# Redesigning a nanobody against a bacterial isomerase

The target is 5-carboxymethyl-2-hydroxymuconate isomerase from Roseobacteraceae, and the sequence used here may represent one domain of it.

Target sequence: MPLLSITVHQDIWPACQEDLTEALPAIRQMLCEKLAVGQEFASLTITPVFGLPDQIKVNGDLRVLGKESRGPEVLQDVAEALQTLLSKAASSHASVRITTMNPATYMAKR

The site is mostly helical. One stretch contributes P14, A15, C16, Q17, E18, D19, E22, A23 and A26, while a second contributes L85, K88 and A89, followed by S91 in a loop. The binder is a nanobody (VHH) of 120 residues.

Starting design: QLQLVESGGGLVQAGGSLRLSCTASGRVYRAGWFRQGPGKEREFVARINVESGRIYYADSVKGRFTISRDNAKNTLYLQMNSLKSEDTAVYYCAARSEDSPSSLIREQSWGKGTRVTVSS

This is the structural model for those sequences.
Amino acid sequence: MPLLSITVHQDIWPACQEDLTEALPAIRQMLCEKLAVGQEFASLTITPVFGLPDQIKVNGDLRVLGKESRGPEVLQDVAEALQTLLSKAASSHASVRITTMNPATYMAKR
Amino acid sequence: QLQLVESGGGLVQAGGSLRLSCTASGRVYRAGWFRQGPGKEREFVARINVESGRIYYADSVKGRFTISRDNAKNTLYLQMNSLKSEDTAVYYCAARSEDSPSSLIREQSWGKGTRVTVSS
């Protein structure tokens, strides 16, 4: 179950908020294709944040369940695609982090 | 590829006014102005969503700058009033074309810029 949290520095939020919001369906499609999940299982949110002025202004934090089909090569491909989509939509360099959650200790109630 | 040509830059005294123009080679979906001052990163100034009519301004220019469009001429304007020395920058027009904004992500197109110098 992919969970993508996008944070955008308040200073660039007015410039990119509409473009990032419009990009969410394409980002979801990419995640669902590369991770082999239905769209109803992917959650994407954008949050404007305050931060230091010299830090990267767009961050994608992706959490996925660990599976044998999701080895390092697949996750690297997802990270590169996600960084590209976020950076283009925001017109700003984006950072991406992917955390693999352990299915044995993961719990979610939908 | 969308082409954008800015004009209207120049030297102006503090407190003065200047109007920038940007002519696009095709229809635009979202268009706006960014600027880059000496030794600084490029920063957002103003943007208009052509479809909704929504307009956004950077806090530093609210109340002084006005973005507008002439749809018949594919031209975007930036009226700059009450200019300050910190408004000195190269001003860039930026836009996305109207094709495929909802299904594909593409980078904004950028003009070459027009220089604005505000003297004290």
């Amino acid at each position: 179950m992919p969970l993508l949290s996008i944070t955008v520095h308040q200073d660039i939020w007015p410039a990119c908020q509409e473009d990032l919001t419009e990009a969410l369906p394409a980002i979801r499609q990419m995640l669902c294709e590369k991770l082999a999940v239905g769209q109803e299982f992917a959650s994407l949110t954008i949050t404007p944040v305050f931060g230091l002025p010299d830090q990267i202004k767009v961050n994608g934090d992706l959490r996925v369940l660990g599976k044998e089909s999701r080895g390092p090569e697949v996750l690297q491909d997802v990270a590169e695609a996600l960084q590209t989509l976020l950076s283009k939509a925001a017109s700003s360099h984006a950072s991406v982090r992917i955390t693999t959650m352990n299915p044995a200790t993961y719990m979610a109630k939908r | 590829q969308l082409q954008l040509v800015e004009s209207g830059g120049g030297l102006v005294q503090a407190g003065g006014s200047l109007r920038l123009s940007c002519t696009a080679s095709g229809r635009v979906y979202r268009a706006g102005w960014f600027r880059q001052g000496p030794g600084k990163e490029r920063e957002f100034v103003a943007r208009i969503n052509v479809e909704s009519g929504r307009i956004y301004y950077a806090d530093s220019v609210k109340g002084r700058f006005t973005i507008s469009r002439d749809n018949a001429k594919n031209t975007l304007y930036l009226q700059m009033n009450s200019l300050k020395s910190e408004d000195t920058a190269v001003y860039y027009c930026a836009a996305r074309s109207e094709d495929s904004p909802s299904s594909l992500i593409r980078e904004q197109s950028w003009g070459k810029g027009t220089r604005v110098t505000v003297s004290s």

Residues are numbered sequentially along each chain, without an antibody numbering scheme. All structures and effects on binding described here are computed, and none is measured. Every substitution is in the binder, and each candidate is built from and compared with the running best, initially the starting design.

## Candidate 1: Y29K, I105V and Q108L

With Y29K, I105V and Q108L, computed binding goes up. Binder Y29 lies against target E22 and hydrogen-bonds to it, whereas K29 meets that carboxylate with a positive charge and forms a salt bridge. The smaller V105 gives up target A26 but keeps A23, L85, K88 and A89, a largely nonpolar patch. At position 108, a hydrogen bond to target S91 becomes a packing contact.

Elsewhere, binder Y56 gains a hydrogen bond to target Q17, and binder R30 loses its salt bridge to E18. The new charge pair plausibly helps, although no single substitution can be credited. All three are carried forward.

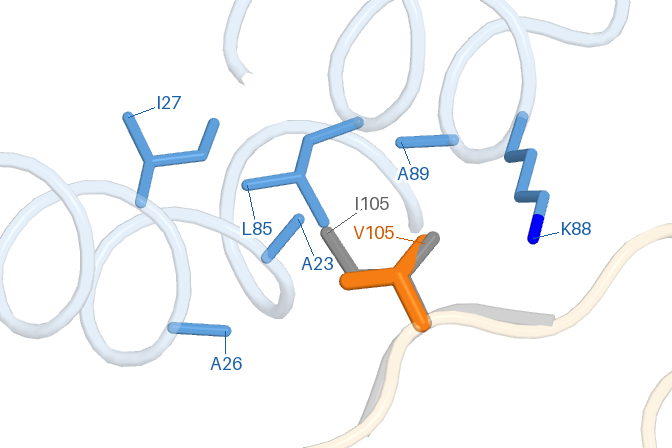
I105V is shown with the old side chain in gray, the new one in orange, and target A23, A26, I27, L85, K88 and A89 in blue. Here and below, any dashes link polar atoms that lie close in one sampled model; the text follows the consensus of the predictions, so the two can differ.

## Candidate 2: S52T and R106G

The pair S52T and R106G is disfavored by the calculation. Binder S52 grazes target E18, while T52 has no lasting contact, and position 106 stays at the fringe of target K88. Binder R30 also stops packing against target D19, and the bond from Y56 to Q17 disappears. A branched threonine or a flexible glycine might shift the loops, but their effects cannot be separated. Neither is kept.

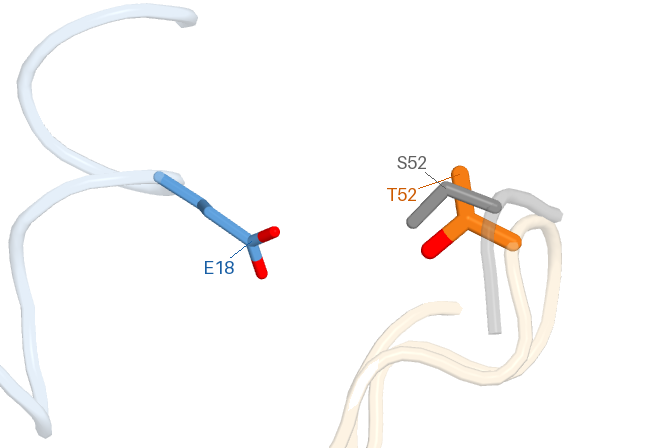
S52T is shown beside target E18.

## Candidate 3: R30Y, R54N and L108K

Computed binding goes down sharply with R30Y, R54N and L108K. In the running best, binder R30 rests against target E18 and D19 and forms salt bridges with D19 and E22. Binder R54 pairs with E18, and L108 touches S91. The candidate cannot be placed reliably on the target, so its contacts are unknown. Removing two arginines from an acidic surface is a likely cost, and the set is discarded.

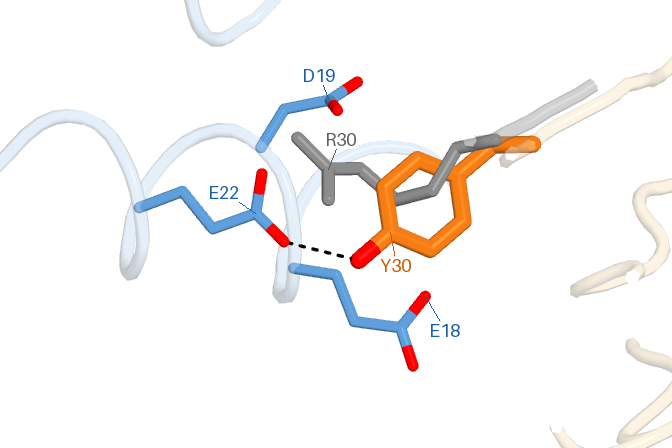
R30Y is shown with target E18, D19 and E22.

## Candidate 4: L108H

On its own, L108H is computed to be unfavorable. Histidine hydrogen-bonds to target S91 where leucine simply packs, but three other contacts vanish: binder R30 packing against D19, the R54 salt bridge to E18, and the Y56 hydrogen bond to Q17. The new bond apparently does not repay the disturbance elsewhere, so L108 stays.

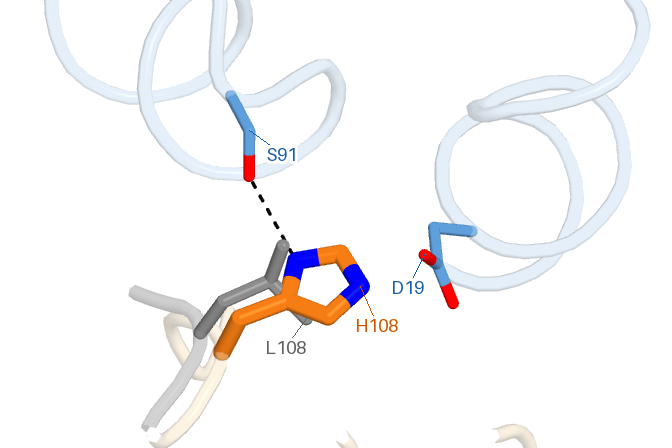
L108H is shown with target D19 and S91.

## Candidate 5: R30Y and R106P

The candidate carrying R30Y and R106P is expected to be a much weaker binder. It has no dependable modelled arrangement on the target. Tyrosine lacks the charge that lets binder R30 pair with target D19 and E22. Binder R106 only brushes target K88, but proline restricts the backbone and could distort the loop holding V105. Either substitution could be responsible, and both are dropped.

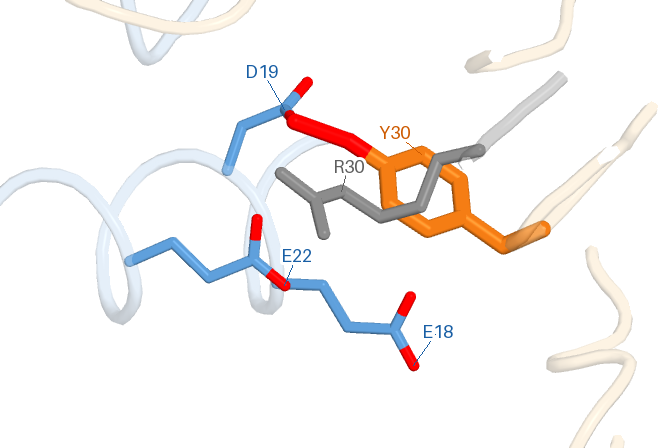
The R30Y substitution appears alongside target E18, D19 and E22.

## Candidate 6: R54I, S103Y and L108Y

Together, R54I, S103Y and L108Y are strongly disfavored by the calculation. Isoleucine cannot reproduce the salt bridge from binder R54 to target E18. Bulky rings also replace binder S103, which scarcely reaches target A26, and L108, which sits against S91. Lost charge and crowding are both possible causes, but the predicted complex is too uncertain to distinguish them. The running best is unchanged.

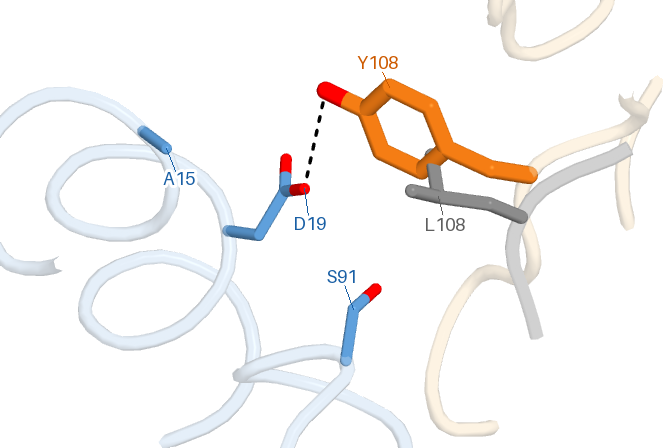
L108Y is shown with target A15, D19 and S91.

## Candidate 7: L104E and R106T

The calculation favors L104E with R106T. Binder L104 has only a glancing contact with target A26, and E104 has no steady partner. Threonine at 106, like the arginine before it, just reaches target K88. These contacts do not explain the gain. A more negative loop might suit the nearby K88, or the loop might settle differently. Both substitutions join the running best.

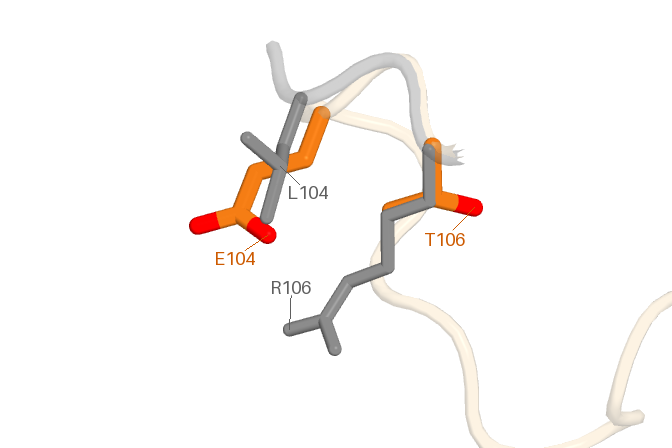
R106T and L104E are shown, with no target residue close enough to draw.

## Candidate 8: A31M

Computed binding goes up with A31M alone. Neither alanine nor methionine makes sustained contact with the target, but binder K29 now packs against target E22 in addition to forming its salt bridge. The effect is therefore probably indirect: the larger side chain may fill space within the nanobody and help position the segment bearing K29 and R30. M31 is carried forward.

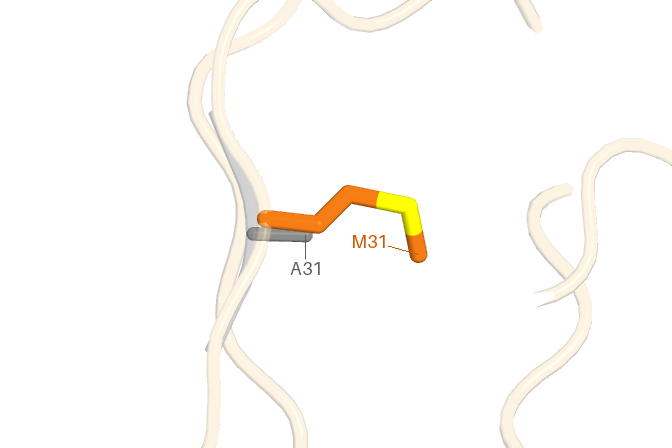
A31M is shown, with no target residue near enough to include.

## Candidate 9: R47S

The single substitution R47S is computed to be unfavorable. Binder R47 both hydrogen-bonds to the backbone of target A15 and forms a salt bridge with D19. Serine does neither and merely grazes P14. The position appears to need the reach and charge of arginine, which is retained.

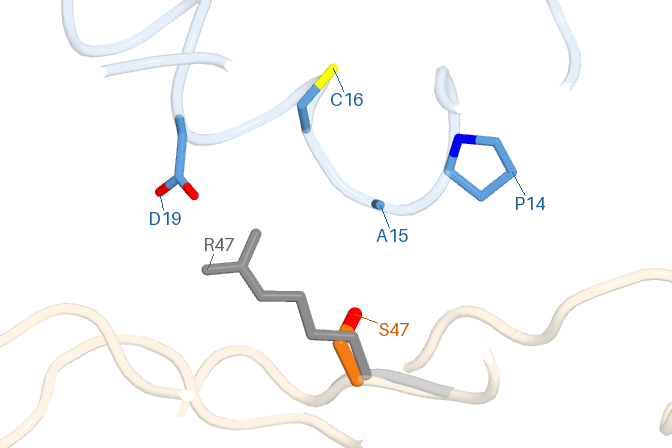
R47S is shown with target P14, A15, C16 and D19.

## Candidate 10: R47P and V105L

Combining R47P with V105L sends computed binding steeply down. No trustworthy placement emerges, so the explanation rests on chemistry. Proline cannot supply the bonds from binder R47 to target A15 and D19, and it may disrupt the nanobody's strand. Leucine may also fit differently from valine against target A23, L85, K88 and A89, although its own effect is unknown. Neither substitution is kept.

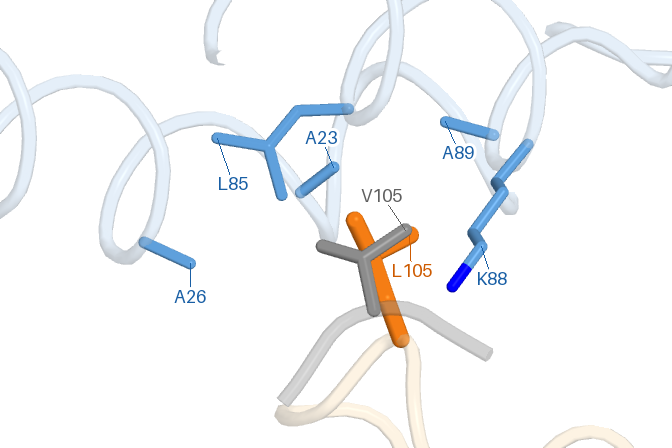
V105L is shown with target A23, A26, L85, K88 and A89.

## Candidate 11: E51D and E98F

With E51D and E98F, the nanobody is expected to be a weaker binder. Neither position holds a steady target contact before or after, yet the interface rearranges. Binder R47 switches its salt bridge from target D19 to E18, while binder K29 and R30 lose their packing against E22 and D19, respectively. This suggests that residues outside the interface help align those within it. Both glutamates stay.

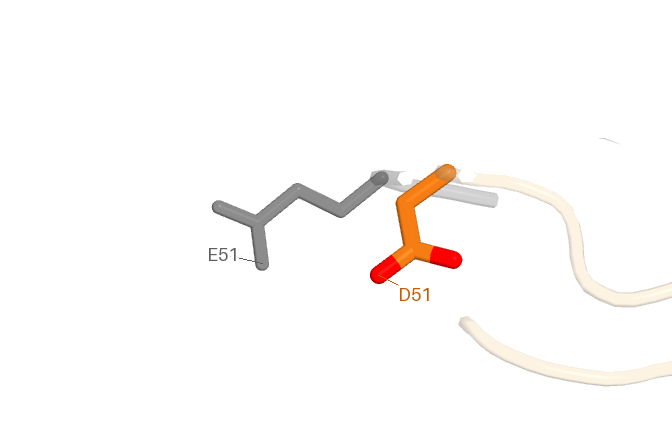
E51D is shown, with no target residue within drawing range.

## Candidate 12: V105Y

V105Y is disfavored by the calculation. Tyrosine keeps valine's contacts with target A23 and A89 but leaves L85 and K88. It lies instead against D19 and E22, hydrogen-bonding to E22 and to the backbone of D19. A compact nonpolar group between the two helices seems to be worth more than these polar bonds, which must compete with water. V105 is retained.

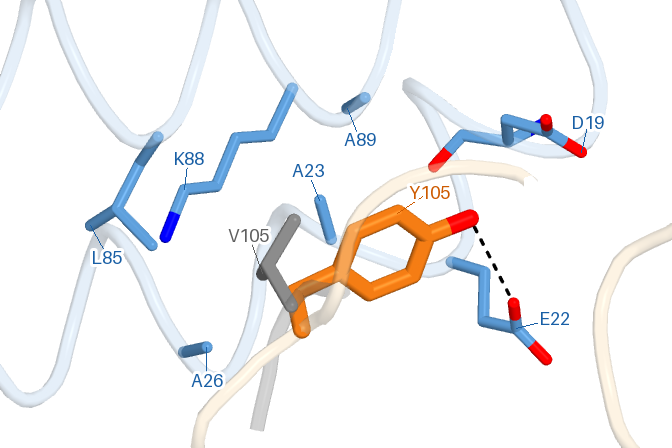
V105Y is shown with target D19, E22, A23, A26, L85, K88 and A89.

## Candidate 13: N49Y and Y56T

The pair N49Y and Y56T is computed to be highly unfavorable. In the running best, binder N49 and Y56 both touch and hydrogen-bond to target E18, and Y56 also covers P14 and Q17. The candidate's position on the target is unresolved. A ring at 49 might crowd E18, and threonine at 56 is probably too short to cover the same surface. The pair is set aside.

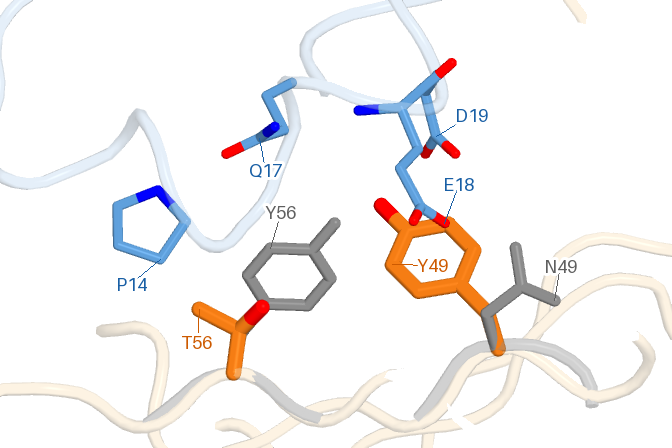
Y56T and N49Y are laid onto the earlier design's pose, with target P14, Q17, E18 and D19.

## Candidate 14: L108Y

L108Y alone makes computed binding go down by a large margin. Tyrosine abandons leucine's packing against target S91 and hydrogen-bonds to D19. Binder R30 and R47 gain salt bridges to target E18, but K29 and R30 no longer pack against E22 and D19. The ring may be intruding on a well-arranged charged network, so that added bonds accompany a poorer fit. It could also have contributed to the result for candidate 6. Leucine stays.

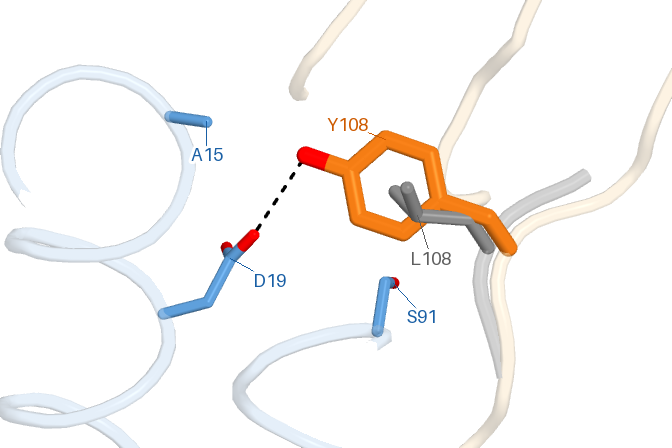
The L108Y substitution appears alongside target A15, D19 and S91.

## Candidate 15: R30Y, N49G and T106R

The calculation strongly disfavors R30Y, N49G and T106R in combination. They remove the charge that binder R30 offers target D19 and E22, delete the side chain that binder N49 offers E18, and restore arginine near target K88. The model gives no reliable view of the new contacts, and none of the three is kept. Every candidate containing R30Y fares much worse, which implicates it, although it is never tested alone.

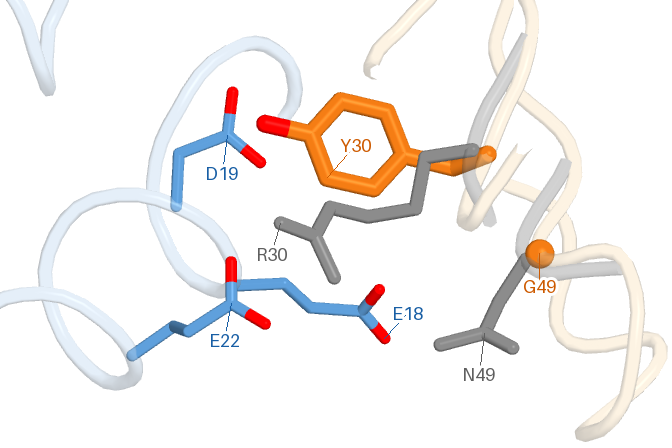
R30Y and N49G are laid onto the earlier design's pose, with target E18, D19 and E22.

## Candidate 16: Y56R

Y56R is expected to give a weaker binder. Tyrosine lies across target P14, Q17 and E18 and hydrogen-bonds to E18, whereas arginine only skims P14 and Q17. Binder K29 also loses its packing against target E22. The added charge finds no salt bridge despite the acidic surroundings, suggesting that the ring's shape and hydroxyl matter more here. Y56 is retained.

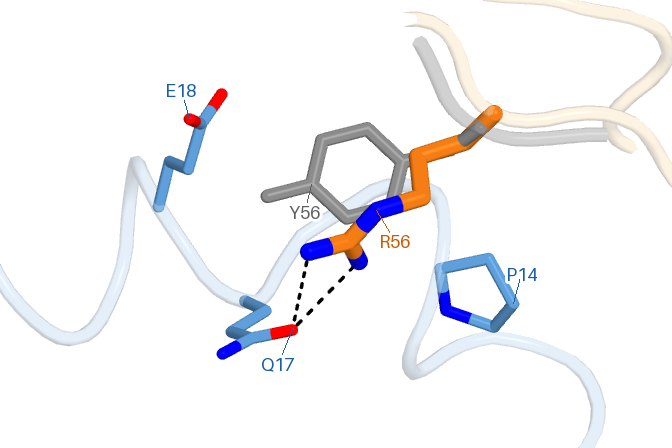
Y56R is shown with target P14, Q17 and E18.

## The final design: Y29K, A31M, L104E, I105V, R106T and Q108L

The overall best is candidate 8, which includes the substitutions from candidates 1 and 7. It is expected to be a much stronger binder than the starting design, and its interface is predicted with confidence.

Final design: QLQLVESGGGLVQAGGSLRLSCTASGRVKRMGWFRQGPGKEREFVARINVESGRIYYADSVKGRFTISRDNAKNTLYLQMNSLKSEDTAVYYCAARSEDSPSSEVTELSWGKGTRVTVSS

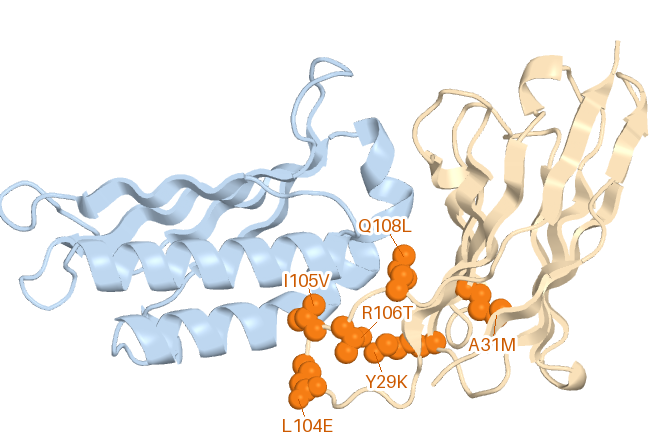
The final complex is shown with the target in pale blue, the binder in pale orange, and side chains that differ from the start as orange spheres.

## What this target wants from a binder

The predictions favor long, positive side chains facing target D19 and E22. Binder K29 pairs with E22, R47 and R96 with D19, and R30 with both. R47 also hydrogen-bonds to the target backbone at A15, and R96 does so at K88 and A89. Target E18 is met by neutral hydrogen-bonding partners, binder N49 and Y56.

Around this charged center, the modelled interface relies on close packing. The binder's aromatic F34, F44 and Y56 together cover target P14, A15 and Q17. Compact V105 fits against A23, L85, K88 and A89, while E107 rests on K88 and L108 on S91. The calculation also favors M31 and the E104 and T106 pair, despite little or no direct contact.

The predictions argue against removing the arginines at 30 and 47, replacing the ring at 56, or placing tyrosine at 105 or either tyrosine or histidine at 108. Extra hydrogen bonds and salt bridges at this site are not computed to pay off when they displace the surrounding packing.